User: What surface does this nanobody cover on UPF0122 protein KQ51_00102, from Candidatus Izimaplasma?

Target: MNILEKSIELISLYDLYQELLTDKQKSYFESYYYDDYSLQEISDNNNVSRNAVHDLLKRTAKKLNDLESALHLKEENKKRQIIISKIRDINDNEDITNLINELEKVE

Starting nanobody: QVQLQESGGGLVQAGGSLRLSCAGSGRIASLYTLAWFRQAPGKEREFVSSILISNGRTVYRDSVKGRFTIARDNAANAVYLQMNSLKPEDTAVYYCAADYASDDDFYWGQGTQVTVSS

The two are predicted to dock like this:
């Protein structure tokens, strides 16, 4: 898994778990992964050392992975999506289609 | 084996619009995450936008918010990136990347050139 693929994976975990992070963790994560700010730019903008930024981002990534390992929200979403896809493939009832659409909105 | 294919790139004047499309050999509904990246000459490939297919939640880099829209196109079995109010700094090769719900592997397109002239 290359660096960009790791970023996509971390962004997907962040979508699920961001409310369990501190405001500082969220701010640094978005600056780095959404906006491609360098560690130095984040360091300068927040008046902290580059190593402090690196350490916080590393701990944030670890926390996101630990949360997924304990709670499995992404894994369960993937399993649910597969079952829903199979139901859609055999379904031609509009009422059932509407219920499936509602089921997909449940996080 | 599975390949994604971008289309819709081209040359456009500043302030114009383009719609990029990303499609694959399978159903878009089978993807978990689809993301767009771009790479300008001499620069690193950078994140542009992503969509979580199951619930439609989207993420945008700050510099494209309000100008770009990522969305699923069920009729075309594709994900598109609508790019409005284009600027010369949007000039890049645009790539789509996605993972399927059924596996942990990522699949990449080969890229489409977008050139915005001033």
């Amino acid at each position: 898994m290359n660096i960009l693929e790791k970023s996509i994976e971390l962004i997907s975990l962040y979508d699920l778990y961001q409310e369990l992070l501190t405001d500082k963790q969220k701010s640094y994560f978005e600056s780095y992964y959404y906006d491609d700010y360098s560690l130095q730019e984040i360091s300068d903008n927040n008046n902290v050392s580059r190593n402090a930024v690196h350490d916080l981002l590393k701990r944030t990534a670890k926390k996101l992975n630990d949360l997924e390992s304990a709670l499995h929200l992404k894994e369960e979403n993937k399993k649910r999506q597969i079952i829903i896809s199979k139901i859609r493939d055999i379904n031609d009832n509009e009422d059932i289609t509407n219920l499936i659409n509602e089921l997909e909105k449940v996080e | 084996q599975v390949q994604l294919q971008e289309s819709g790139g081209g040359l456009v004047q500043a302030g114009g619009s383009l719609r990029l499309s990303c499609a694959g050999s399978g159903r878009i509904a089978s993807l978990y995450t689809l993301a767009w990246f771009r790479q300008a000459p001499g620069k690193e490939r950078e994140f542009v936008s992503s969509i979580l297919i199951s619930n439609g939640r989207t993420v945008y880099r700050d510099s494209v918010k309000g100008r770009f829209t990522i969305a699923r196109d069920n009729a075309a079995n594709a994900v598109y990136l609508q790019m409005n109010s284009l600027k010369p700094e949007d000039t890049a090769v645009y790539y789509c990347a996605a993972d399927y719900a059924s596996d942990d592997d990522f699949y990449w397109g080969q890229g489409t050139q977008v050139t915005v002239s001033s």

Expert: It covers a mostly helical face, including the target's hydrophobic L4, I8 and I11, acidic D15 and D36, and the stretch from K74 to D89. Numbering is sequential along each chain. All structures and binding effects here are computed and would need testing in the laboratory.

User: What do the nanobody swaps N55S and Y100A do?

Expert: The design ranks better and becomes the incumbent. In CDR3, A100 gains a backbone hydrogen bond to the target's K78, which tyrosine only grazed, so a smaller residue may let the loop settle. CDR2 position 55 stays marginal, while the binder's Y32 gains a hydrogen bond to target N77.

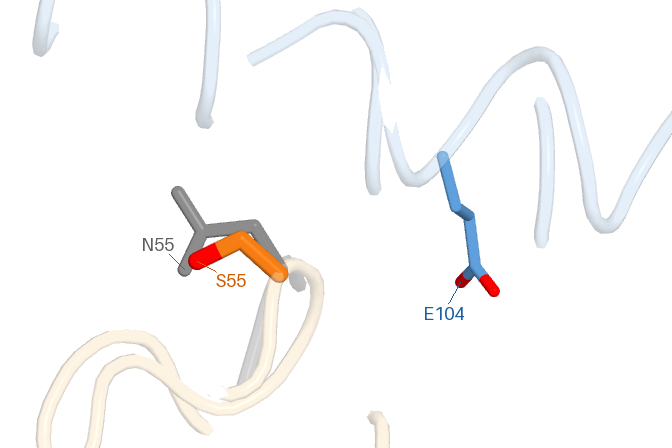
N55S near target E104, with the old side chain gray, the new one orange and the target blue. Only one of the repeated predictions is pictured each time, with dashes for its possible hydrogen bonds; some don't hold up in repeat predictions, and the text doesn't count them.

User: What about A100E with D103S?

Expert: The pair is predicted to be harmless, without gain, so the incumbent stays. Position 103 keeps its backbone hydrogen bond to target K78, which apparently needs no acidic side chain. Position 100 loses its own, as binder Y32 does with N77.

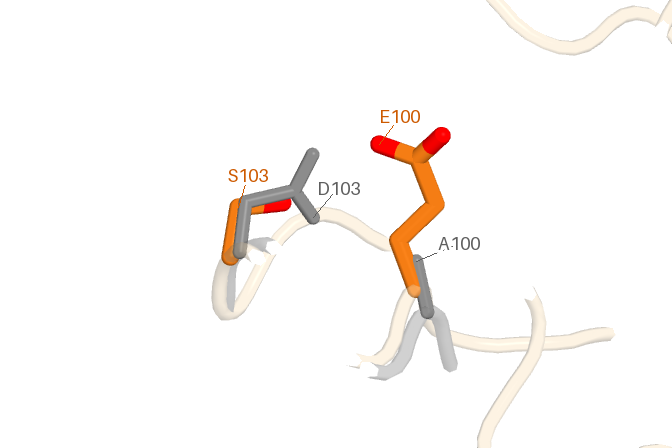
The binder swaps D103S and A100E.

User: And R57A with S102L?

Expert: These are predicted to weaken binding and are dropped. Alanine removes CDR2's salt bridge to target D15 and hydrogen bond to the E107 backbone. Binder L102 now rests against target I82, but neighboring A101 loses its packing. The missing charge pair is a plausible cause.

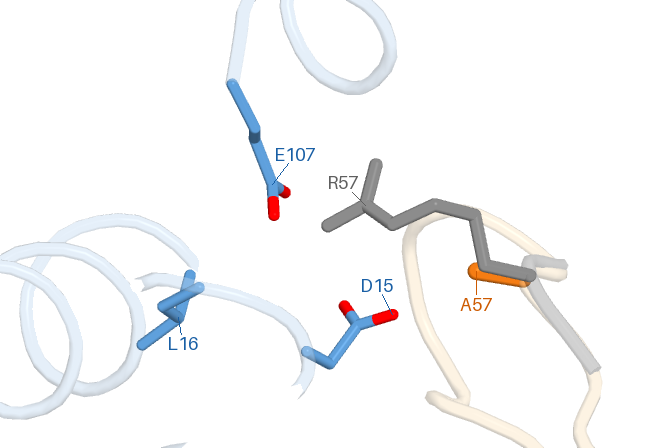
R57A with target D15, L16 and E107.

User: How do A29G, A101P and F106W fare?

Expert: The calculation strongly disfavors them. In CDR1, G29 loses the backbone hydrogen bond to target Q81. In CDR3, P101 adds contact with target I82, while W106 keeps E5 and I8 but leaves M1. Binder D62 and D99 also approach like charges. No single swap can be blamed.

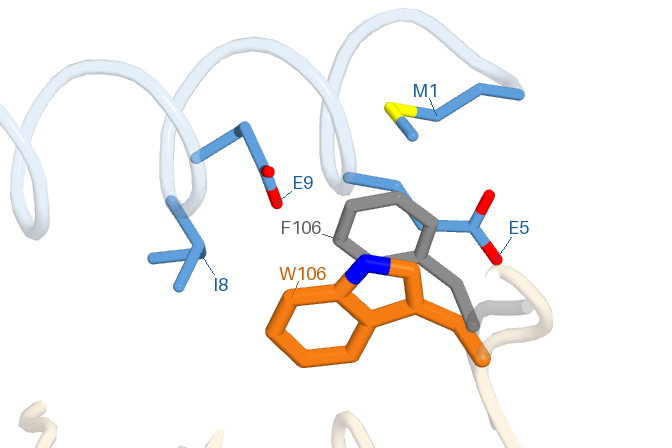
F106W with target M1, E5, I8 and E9.

User: What of A29Y, T33I and S54G?

Expert: This design is predicted to bind more tightly and takes over as incumbent. Y29 keeps the bond to target Q81 and lays its ring against R88, while I33 extends its packing from target I8 to S12. G54 gives up a hydrogen bond to target E107, but binder R72 gains a salt bridge with E104. Broader CDR1 packing may contribute.

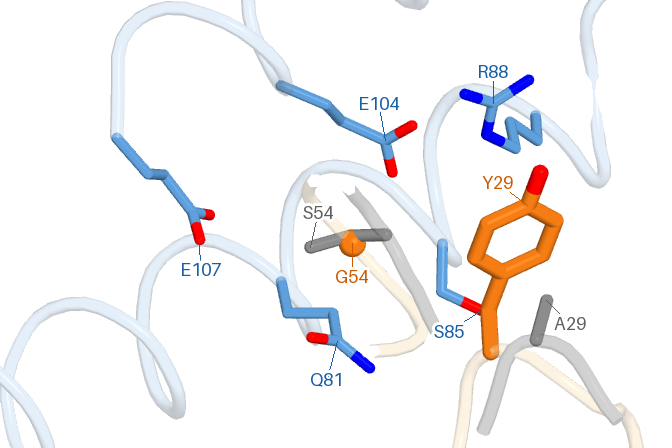
A29Y and S54G with target Q81, S85, R88, E104 and E107.

User: Suppose we add L31Q, S50Y and I53Y?

Expert: The result ranks far worse. Y50 meets target I11 and hydrogen-bonds to Y34, but binder F47 loses I11, perhaps crowded out. Binder positions 29 and 31 both lose their bonds to target Q81, and position 53 remains peripheral.

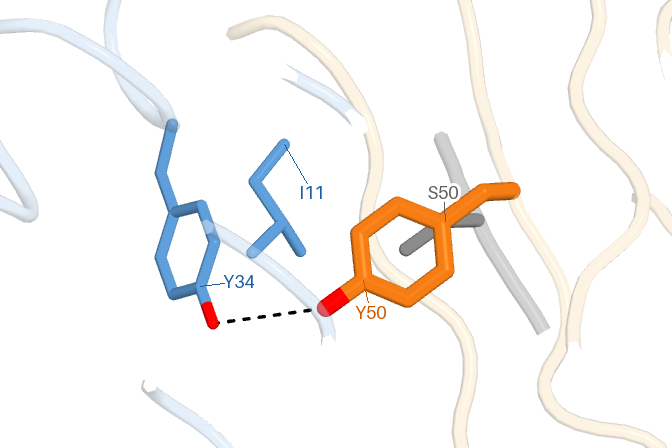
S50Y with target I11 and Y34.

User: How about G54T and R57Y?

Expert: They are predicted to be harmful. T54 fills space beside target Q81 and E104. Y57 still lies against target D15 and hydrogen-bonds to Q18, but a neutral ring cannot form arginine's salt bridge, which may outweigh the new contacts.

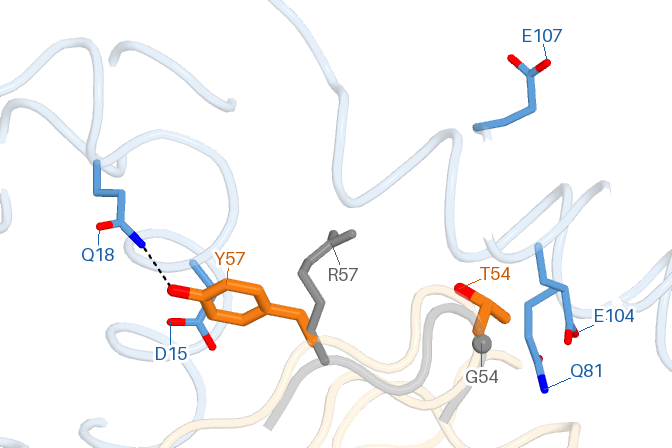
R57Y and G54T with target D15, Q18, Q81, E104 and E107.

User: And L52I alone?

Expert: It is favored by the calculation and joins the incumbent. Both side chains sit against target D15, so the contacts don't explain the gain. Isoleucine's branching near the backbone might suit CDR2's shape.

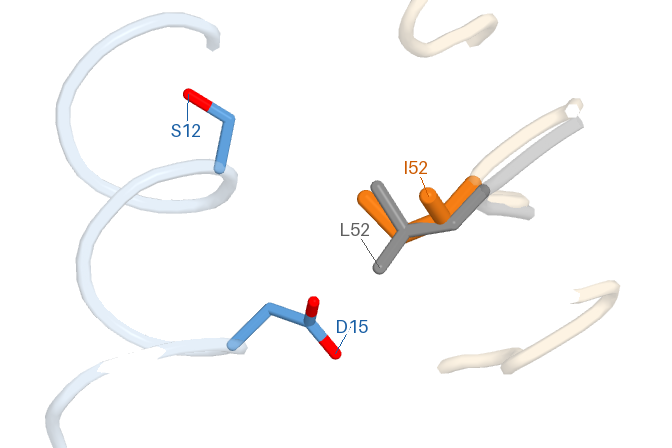
L52I with target S12 and D15.

User: What happens with Y32V and G54S?

Expert: Predicted binding weakens. Tyrosine spans target S12, K74, N77 and K78, hydrogen-bonding to N77, whereas the short valine reaches only K78. S54 adds contact with target E104, but losing the broad ring is the likelier cause.

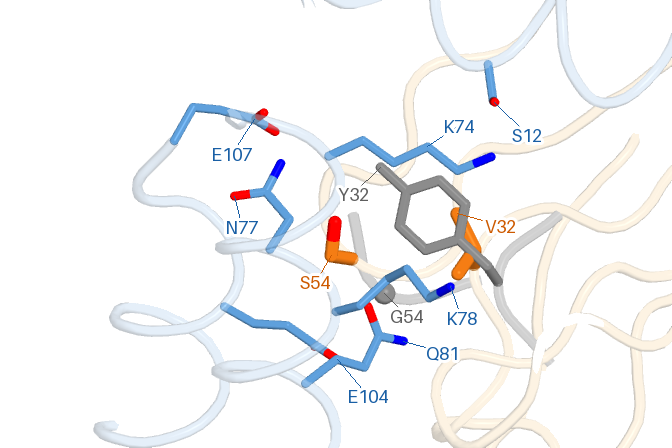
Y32V and G54S with target S12, K74, N77, K78, Q81, E104 and E107.

User: What about L31N, G54L and R57M?

Expert: This design is predicted to bind much more weakly. N31 retains the backbone bond to target Q81, and L54 nestles against Q81 and E104. M57 touches target D15 but has no charge to pair with it. That again suggests arginine matters, although it is never replaced alone.

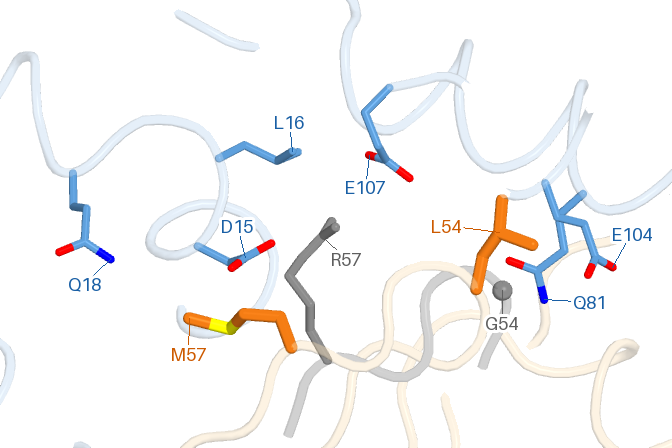
G54L and R57M with target D15, L16, Q18, Q81, E104 and E107.

User: Does A101L change anything?

Expert: It ranks about level, so alanine stays. Leucine adds target Q81 to the K78 and I82 contacts, while CDR1 loses its hydrogen bonds to Q81 and N77. The effects may cancel.

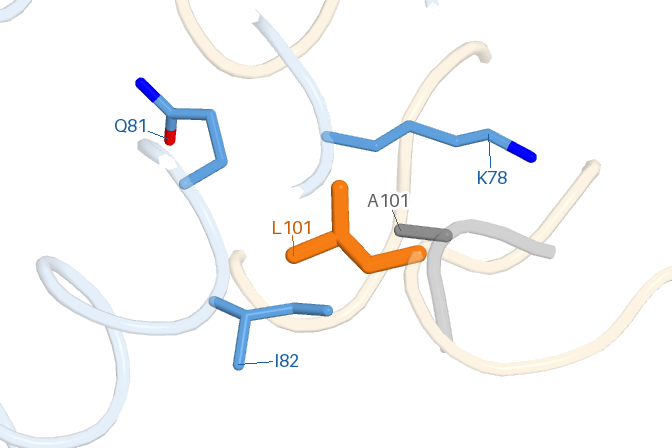
A101L with target K78, Q81 and I82.

User: And G54H, D99I and F106Q?

Expert: Together they are predicted to be neutral and aren't kept. H54 gains a hydrogen bond to target E107. I99 trades a salt bridge with target K74 for packing on I8 and E9. Q106 leaves target M1 and E5 but hydrogen-bonds to I8's backbone. New contacts may offset the losses, which include framework packing on target L4.

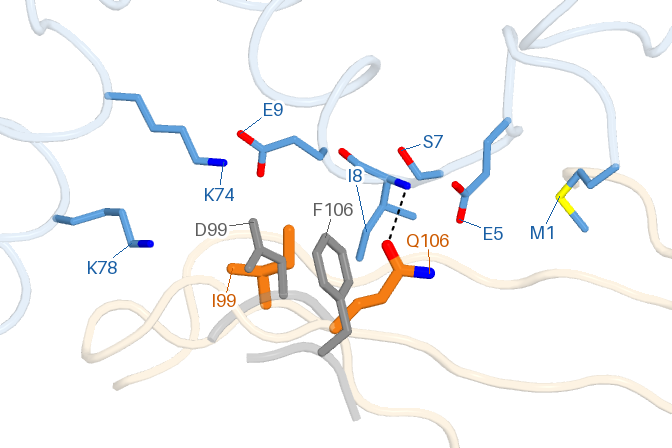
F106Q and D99I with target M1, E5, S7, I8, E9, K74 and K78.

User: What does the nanobody's D104E do?

Expert: The ranking hardly moves, and aspartate stays. The longer glutamate loses the salt bridge to target K78 and finds no stable partner, suggesting that this bridge contributes little.

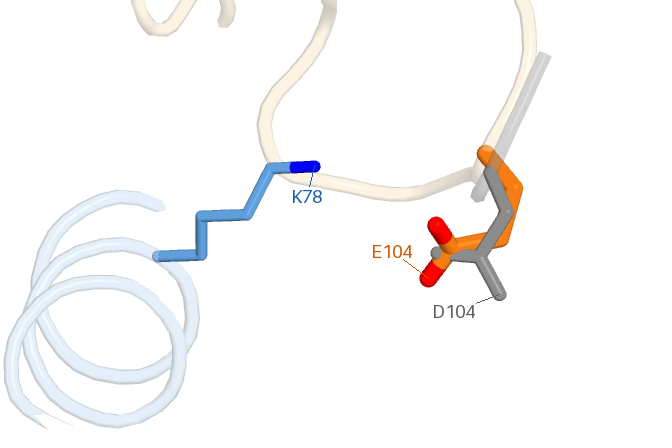
Binder D104E with target K78.

User: How do I53S, A100Y and S102V compare?

Expert: They rank far worse. Restoring Y100 removes its backbone bond to target K78, V102 slips from I82, and S53 remains marginal. CDR1 also loses its bonds to target Q81 and N77. The bulky tyrosine may displace the loops, but its effect isn't isolated.

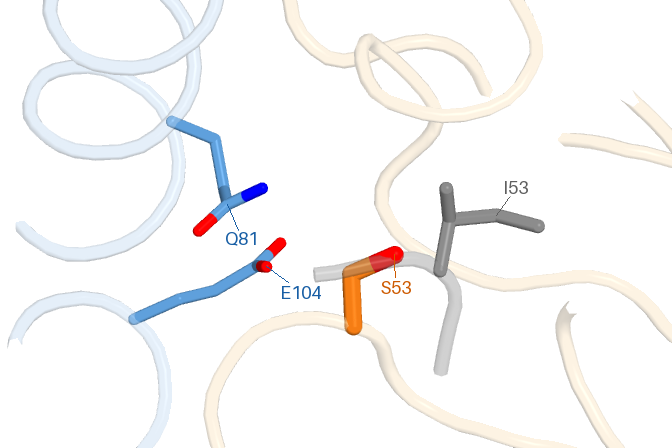
I53S with target Q81 and E104.

User: What about L31F with I33T?

Expert: Predicted binding is essentially unchanged, and the incumbent stands. F31 preserves the backbone bond to target Q81. T33 keeps target I8 but loses S12, which binder I52 picks up, possibly compensating.

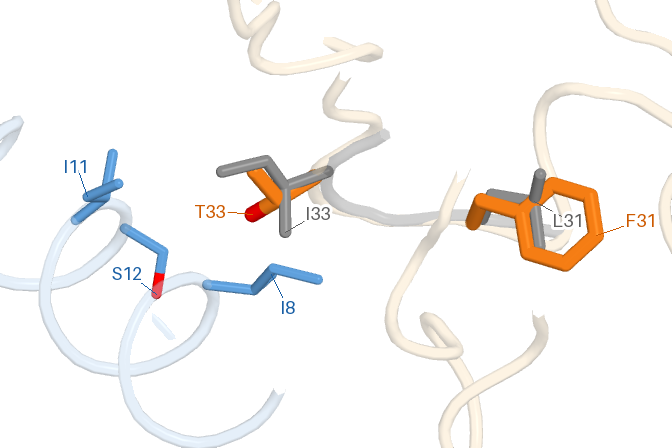
I33T and L31F with target I8, I11 and S12.

User: And I52Q, G54D and S102R?

Expert: The calculation heavily disfavors them and yields no reliable bound arrangement, so new contacts can't be read. Previously, I52 lay against target D15, G54 near E104 and S102 against I82. An aspartate near that glutamate could be repelled, but this is conjecture.

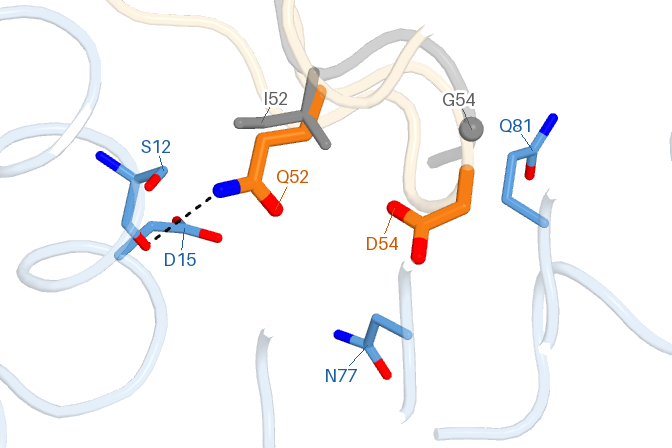
G54D and I52Q with target S12, D15, N77 and Q81.

User: Which design is best overall?

Expert: The incumbent, carrying A29Y, T33I, L52I, S54G, N55S and Y100A, ranks far better than the start and has a confidently predicted interface.

Its sequence: QVQLQESGGGLVQAGGSLRLSCAGSGRIYSLYILAWFRQAPGKEREFVSSIIIGSGRTVYRDSVKGRFTIARDNAANAVYLQMNSLKPEDTAVYYCAADAASDDDFYWGQGTQVTVSS

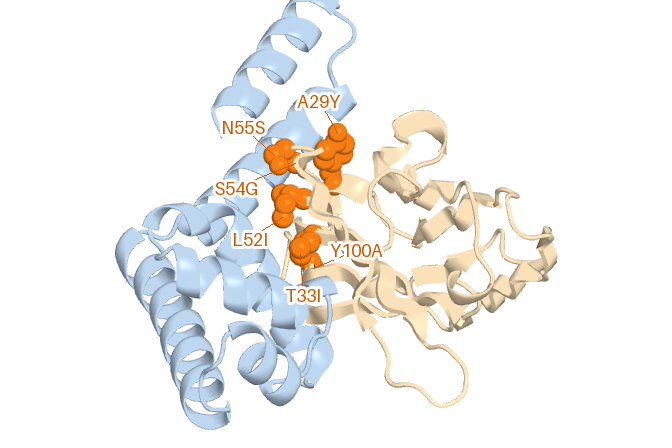
The whole complex, with the target pale blue, the binder pale orange and changed side chains as orange spheres.

User: What does this target want from a binder?

Expert: The predictions favor a positive side chain at binder position 57 facing target D15, a broad aromatic at 32 spanning K74 to K78, and isoleucine over leucine at 52. The best design also has tyrosine at 29 and alanine at 100, with backbones bonding to target Q81 and K78. Binder I33, F37, F47, F106 and W108 cover the target's L4, I8 and I11, while binder R27 and R61 pair with D89 and D36.

Leucine at 101 and glutamate at 104 are each tolerated. The predictions argue against neutralizing R57, shrinking Y32 or restoring Y100, and urge caution with bulk at 50 or an acid at 54, though each of those warnings rests on combined swaps.